# Recognition of a Stappiaceae SH3 domain-containing protein by a minibinder

The target is an SH3 domain-containing protein from Stappiaceae.

Target sequence: MNVRNGPERAHDIVWTFVKAGLPVEIIQEFDNWRRIRDWEGNEGWVFHSLLSGRRTALVTPWEEGVRTPLRARSRSDAQIVAELEPFVLVSVSECAGGWCRVNGDNFDGWMDQTRLFGVYPDELVD

Starting binder sequence: QRYLAPNPNVRLTRAELRAIVDEFRERVRRGALVPGVSEGDEYEIEFDEDDYEFDEETDEYRVFLLEFRVRRR

Modelled complex:
């Protein structure tokens, strides 16, 4: 699946795809269509049935070279069970109290909610 | 507002796919969906169903996302 930004010149208009599984923000709805925005601010419209209720997130896509701790509990002093690099895609099963439970192929734990693209600040996800 | 992820397992019959494409064309014609394209503007919409995986056993497309390219003339 290809993702393309808008046109290089003001007169070319290109719809942009988002990559599989990546979180997109729904910023507008119009009938069967949803306006989406990705982590870089690219926007486009997608037909509603091509979106799922599945929640995913990207670890700190706005930073480079900084790993984020994944913890055994939803506390800042809990044991670190892994450290995730920027752009790692995670499944989100729960968010509460500033923490999200996230998992991938070989990790499962709690991460500071503010370190994720794909959830709002203080969003409750259950 | 909310966050979601694209659904990786959408299947569409030919008729369903064409209905979606026709709706896109109509909404754009009325000045919706595409910034910079208004009703009455001249434009081209590129969409090719041959770009999508088709399962001949079920007579369905497997669709992840639909790409439309719109160019104003």
């Amino acid at each position: 699946m290809n993702v393309r930004n808008g046109p290089e010149r003001a007169h070319d208009i290109v719809w942009t795809f988002v990559k599989a599984g990546l979180p997109v923000e729904i910023i507008q709805e119009f009938d069967n269509w949803r306006r989406i925005r990705d982590w870089e601010g690219n926007e486009g419209w997608v037909f509603h049935s091509l979106l799922s209720g599945r929640r995913t997130a990207l670890v700190t896509p706005w930073e480079e070279g900084v790993r984020t701790p994944l913890r055994a509990r939803s506390r800042s002093d809990a044991q670190i069970v892994a450290e995730l690099e920027p752009f790692v895609l995670v499944s989100v099963s729960e968010c509460a109290g500033g923490w999200c439970r996230v998992n991938g192929d070989n990790f499962d734990g709690w991460m500071d909610q503010t370190r994720l693209f794909g959830v709002y600040p203080d969003e409750l996800v259950d | 507002q909310r966050y979601l992820a694209p659904n990786p397992n959408v299947r569409l019959t030919r008729a369903e796919l064409r209905a979606i494409v026709d709706e896109f064309r109509e909404r754009v014609r009325r000045g919706a969906l595409v910034p910079g394209v208004s009703e009455g503007d001249e434009y081209e919409i590129e969409f090719d169903e041959d770009d999508y995986e088709f399962d001949e056993e079920t007579d369905e497309y497997r669709v992840f996302l639909l790409e439309f390219r719109v160019r104003r003339r």

All structures and binding effects described here are computed, and none has been measured.

## The first strand and the contact loops

The thing to know about the binder substitution A5->N is that it is predicted to weaken the interaction. In the starting design, this loop alanine rests against target G21 and forms a backbone hydrogen bond with target S52. The asparagine variant cannot be placed reliably on the target, perhaps because so close an approach leaves little room for a larger, polar side chain.

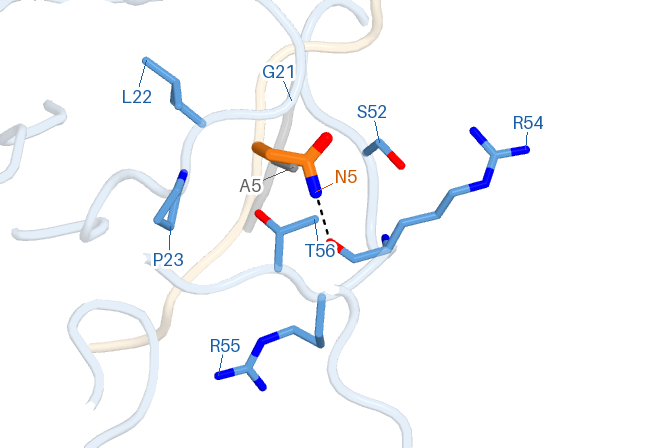
Binder A5->N near target G21, S52 and R54, with the old side chain gray, the new one orange and target residues blue. Throughout, dashed lines are the polar contacts of just the one model drawn; some don't hold up in repeat predictions, and the text doesn't count them.

Predicted affinity after L33->N stands below that of the running best, still the starting design. The binder's loop leucine lies against target F30, W33 and W45, and its backbone hydrogen-bonds to that same W45. With asparagine, no dependable binding arrangement emerges. A polar amide is probably a poor partner for this aromatic cluster.

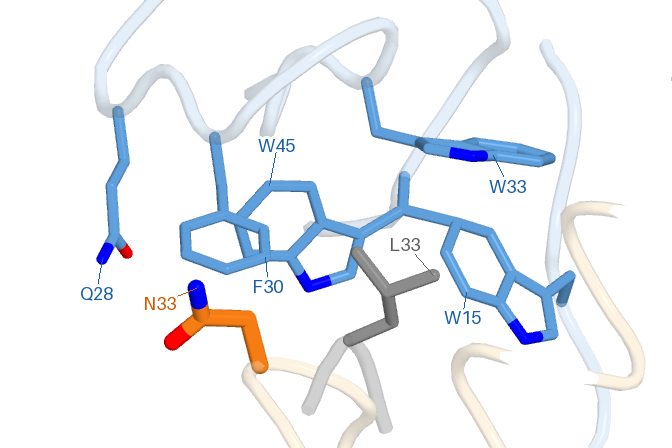
Binder L33->N beside target F30, W33 and W45.

The expected effect on affinity of L4->A with L65->F is beneficial, and both enter the running best. In the binder's first strand, alanine keeps the backbone hydrogen bond to target V24 and the contact with I26, but gives up target L51, S52 and G53. At loop position 65, leucine touches target M1, F17, V18 and V46, whereas phenylalanine touches only F17. These contacts do not explain the gain, and neither substitution can be credited alone.

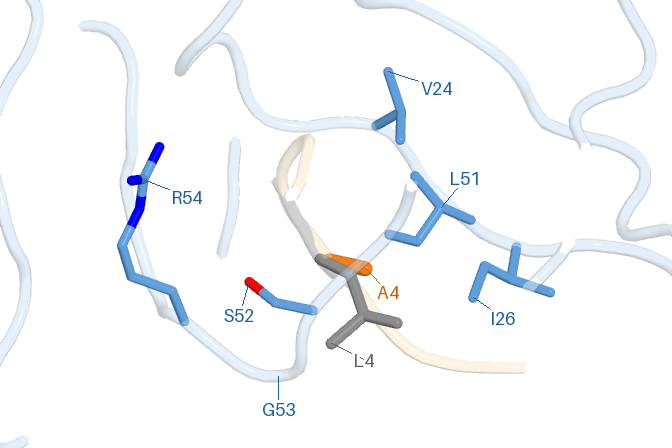
Binder L4->A near target V24, I26 and L51.

P6->T weakens the modelled interaction. The loop proline sits against target A20 and G21, while threonine meets target F17 and hydrogen-bonds to the backbone of target K19, G21 and L22. Elsewhere, binder A5 loses a hydrogen bond, and binder E23 and R27 lose packing against target W33 and D31, respectively. The new bonds may not repay these losses or the loss of proline's rigidity.

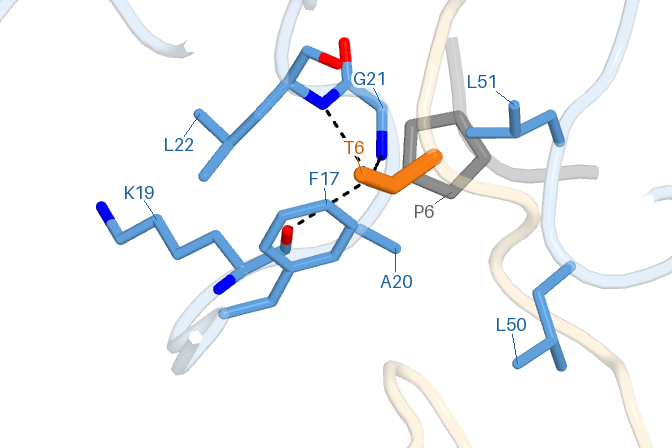
Binder P6->T near target F17, K19, G21 and L22.

## The fifth strand and its flanking loops

Computed affinity after F65->L with V70->T falls below that of the running best. Leucine keeps the contact with target F17 and adds V18. In the fifth strand, valine only grazes target I13, V14 and W15, while threonine hydrogen-bonds to the I13 backbone. Added contacts again bring no benefit. The result fits a preference for phenylalanine at binder position 65, although the threonine could equally be responsible.

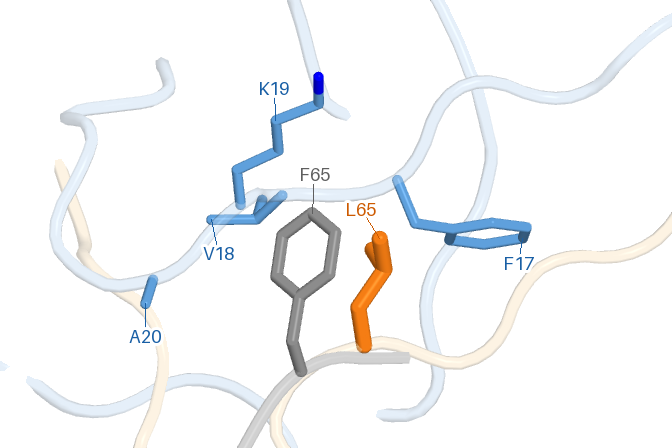
Binder F65->L beside target F17 and V18.

The predicted effect of E67->P on affinity is strongly beneficial, and the variant becomes the running best. The loop glutamate lies against target F17, whereas proline only brushes target I36, G44, W45 and V46. The binder settles differently, however: its F65 leaves target F17 and meets V24, and its D51 gains a salt bridge to target K19. Proline restricts the backbone, so it probably acts through loop shape more than direct contact.

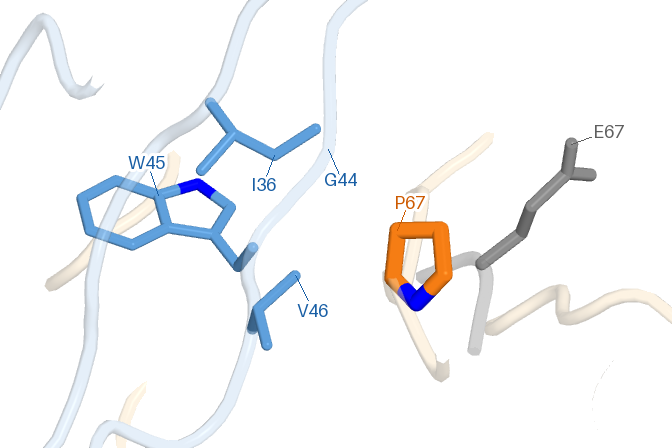
Binder E67->P near target I36, G44, W45 and V46, with the old binder laid onto the new pose.

Together, L33->E and P67->R are predicted to weaken the interaction greatly. Glutamate retains only a glancing contact with target F30 where leucine engages the whole aromatic cluster. Arginine, unlike proline, reaches target W15 and T16. The binder shifts, losing its hydrogen bond to target N32, salt bridge to K19 and the contact between its F65 and target V24. Both a charge beside the rings and a looser loop could contribute.

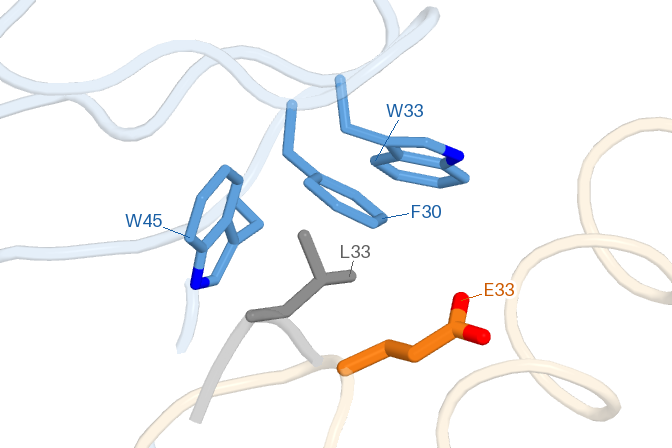
Binder L33->E beside target F30, W33 and W45.

Modelled affinity after R73->Y stands far below that of the running best. Neither residue at the binder's C terminus makes a lasting target contact, yet the binder moves and loses its polar links to target N32 and K19. Local contacts offer no explanation.

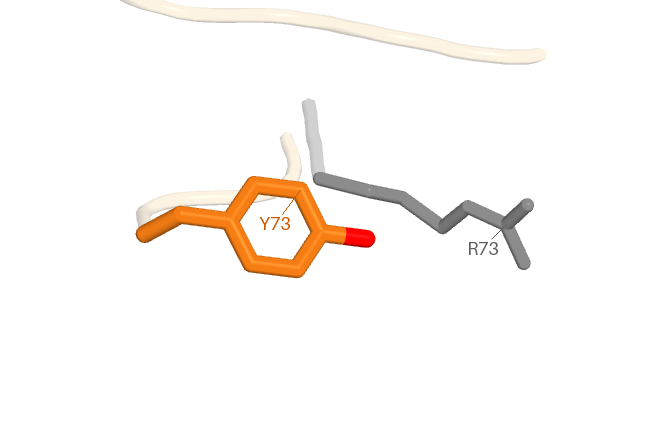
Binder R73->Y, with the old binder laid onto the new pose and no target residue close enough to draw.

## The helix and the hydrophobic patches

The expected effect of E23->L on affinity is strongly detrimental. This glutamate in the binder's helix hydrogen-bonds to target N32 and W33 and also lies against the tryptophan. The leucine variant finds no well-defined placement. Its side chain cannot accept hydrogen bonds, which suggests that this edge of the aromatic cluster needs a polar partner.

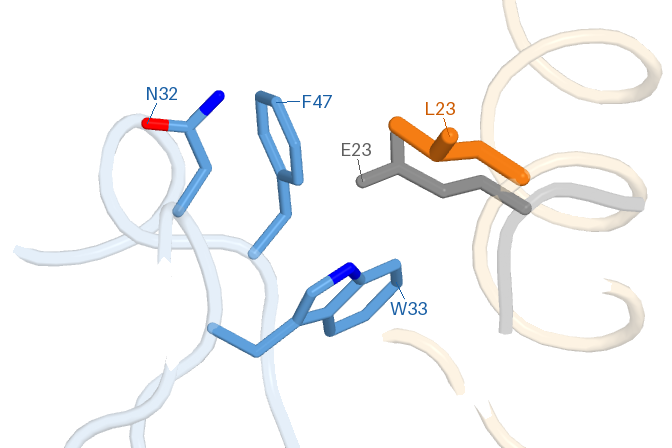
Binder E23->L near target N32, W33 and F47.

The thing to know about F24->G is that it greatly weakens the predicted interaction. The helix phenylalanine presses against target W33 and W45, while glycine scarcely reaches W33. The binder shifts, bringing its E23 near the like charge of target D31 and breaking the salt bridge to target K19. Removing the ring probably leaves a gap, and glycine may also destabilize the helix.

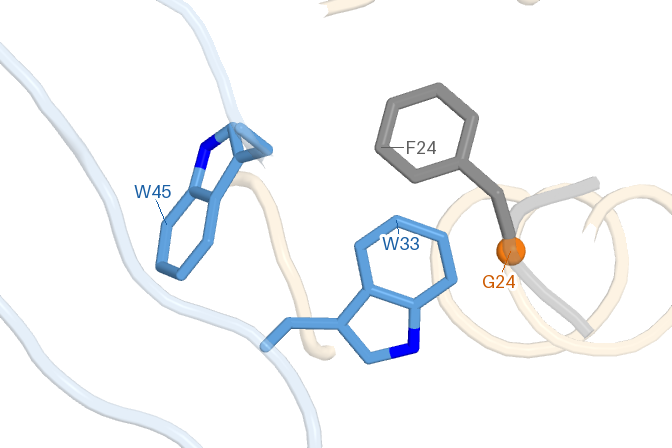
Binder F24->G beside target W33 and W45.

Computed affinity after D51->P with L66->T lies far below that of the running best. Of these loop residues, aspartate pairs with target K19 and leucine rests on target L50. Neither replacement holds a contact, and the binder changes position. An ionic and a hydrophobic interaction disappear together, so their costs cannot be separated.

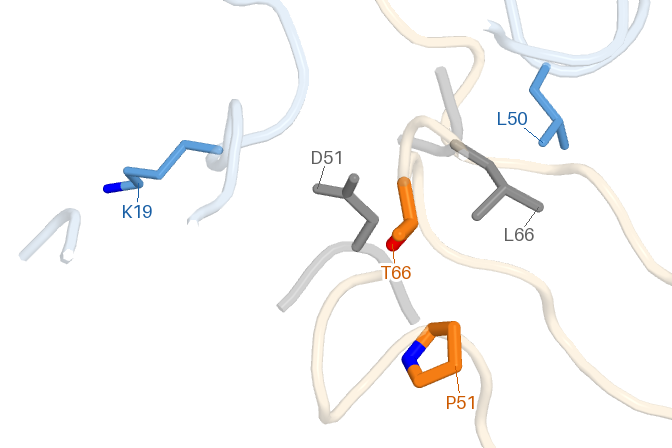
Binder D51->P and L66->T with target K19 and L50.

For F68->N, the predicted effect on affinity is strongly detrimental. This fifth-strand phenylalanine lies against target W33 and pairs its backbone with that of target W45. Asparagine still hydrogen-bonds to that backbone but loses the ring contact, and in the shifted complex binder F24 also parts from target W45. A hydrogen bond seems unable to replace aromatic packing here.

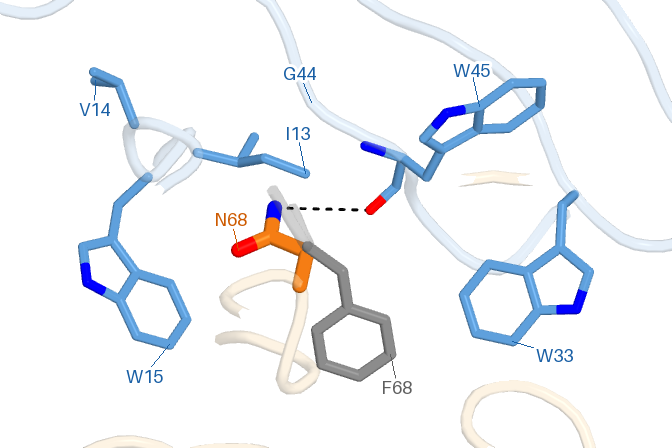
Binder F68->N near target W15, W33 and W45.

L33->I sharply weakens the modelled interaction. Isoleucine keeps contact with target W33 and W45 but loses F30. The binder moves, its backbone hydrogen bond to target W45 passes to binder V34, and the salt bridge to target K19 breaks. As asparagine also fares worse here, the site appears to need both leucine's hydrophobicity and its shape, which branches farther from the backbone than isoleucine's.

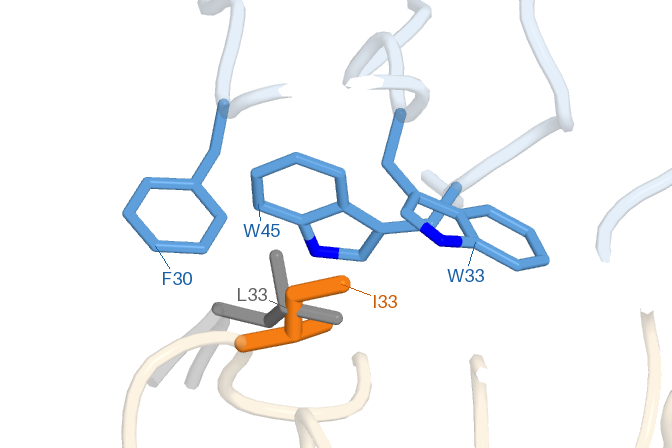
Binder L33->I beside target F30, W33 and W45.

## Around and beyond the aromatic cluster

Predicted affinity after R25->L stands below that of the running best. Neither side chain at this helix position touches the target consistently, so the contacts leave the loss unexplained. An effect on the binder's own fold or charge is possible.

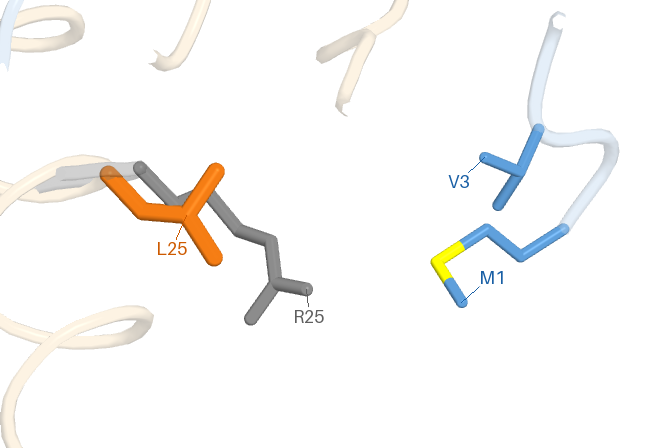
Binder R25->L with target M1 and V3.

The computed effect of Y3->N on affinity is detrimental. The first-strand tyrosine spans target V24, E25 and the stretch from F117 to Y120. Asparagine reaches only target G118 and Y120, hydrogen-bonding to the G118 backbone, while binder R2 loses its hydrogen bond to target Y120. This broad surface probably suits a large ring better than a small amide.

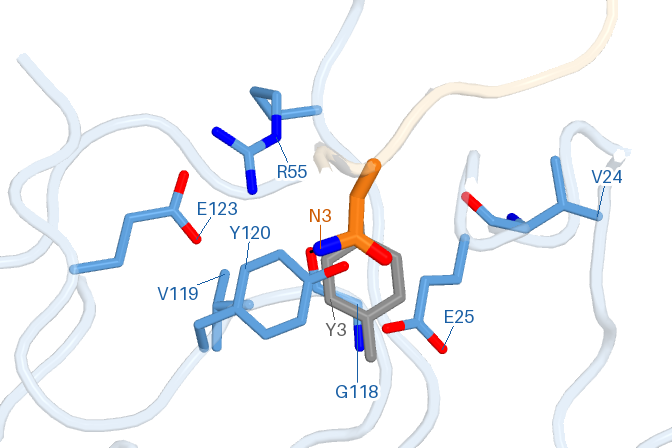
Binder Y3->N near target V24, E25, G118 and Y120.

L66->N is predicted to weaken the interaction greatly. Leucine's contact with target L50 gives way to a faint approach to target W45 and V46, and the displaced binder loses its salt bridge to target K19. Position 66 changes alone here, and the result suggests a need for a nonpolar side chain, consistent with the earlier variant containing threonine.

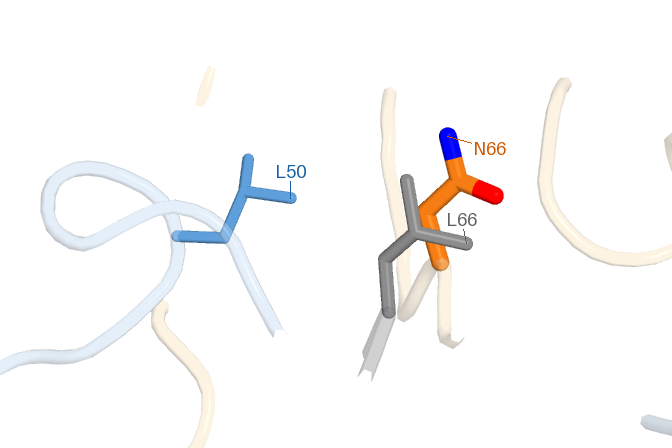
Binder L66->N beside target L50.

Expected affinity after F47->Y stands above that of the running best, and the substitution is kept. Neither ring in this binder loop maintains contact with the target. The added hydroxyl may suit the binder's own surface, but the interface does not explain the gain.

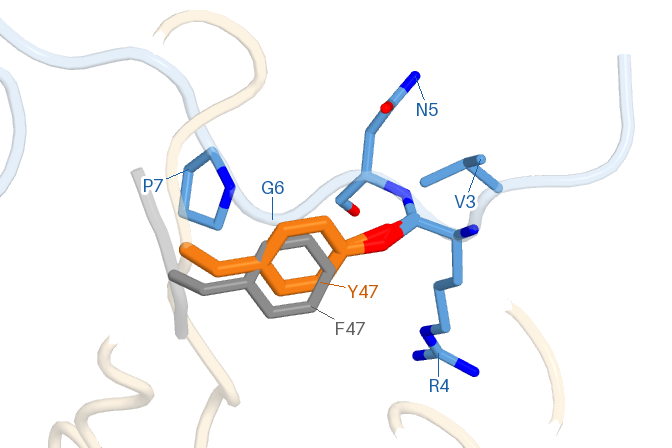
Binder F47->Y with target residues V3 to P7.

## The whole interface

The best design overall carries L4->A, F47->Y, L65->F and E67->P, and is predicted to bind far better than the starting design.

Final binder sequence: QRYAAPNPNVRLTRAELRAIVDEFRERVRRGALVPGVSEGDEYEIEYDEDDYEFDEETDEYRVFFLPFRVRRR

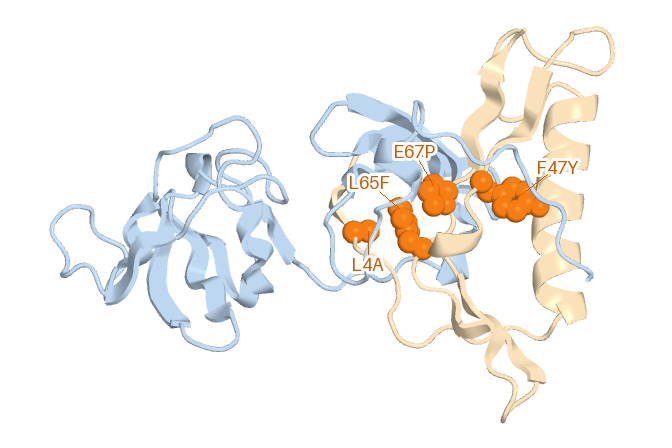
The final complex, with the target pale blue, the binder pale orange and side chains that differ from the start as orange spheres.

The predictions favor a binder that covers target F30, W33 and W45 with closely fitting hydrophobic groups: leucine at binder position 33 and phenylalanines at 24 and 68, bordered by a hydrogen-bonding glutamate at 23. They also favor binder L66 against target L50, a broad aromatic ring at binder position 3, and compact alanine and proline at 5 and 6.

Proline is favored at binder position 67, in an arrangement that brings binder F65 onto target V24 and pairs binder D51 with target K19. Binder A4 and F65 are supported only as a pair. Binder R25, Y47 and R73 are preferred to the alternatives tried despite lacking lasting target contacts.

The predictions argue against small or polar replacements at the hydrophobic contacts, even when they offer hydrogen bonds, and against isoleucine at binder position 33 or leucine at 23.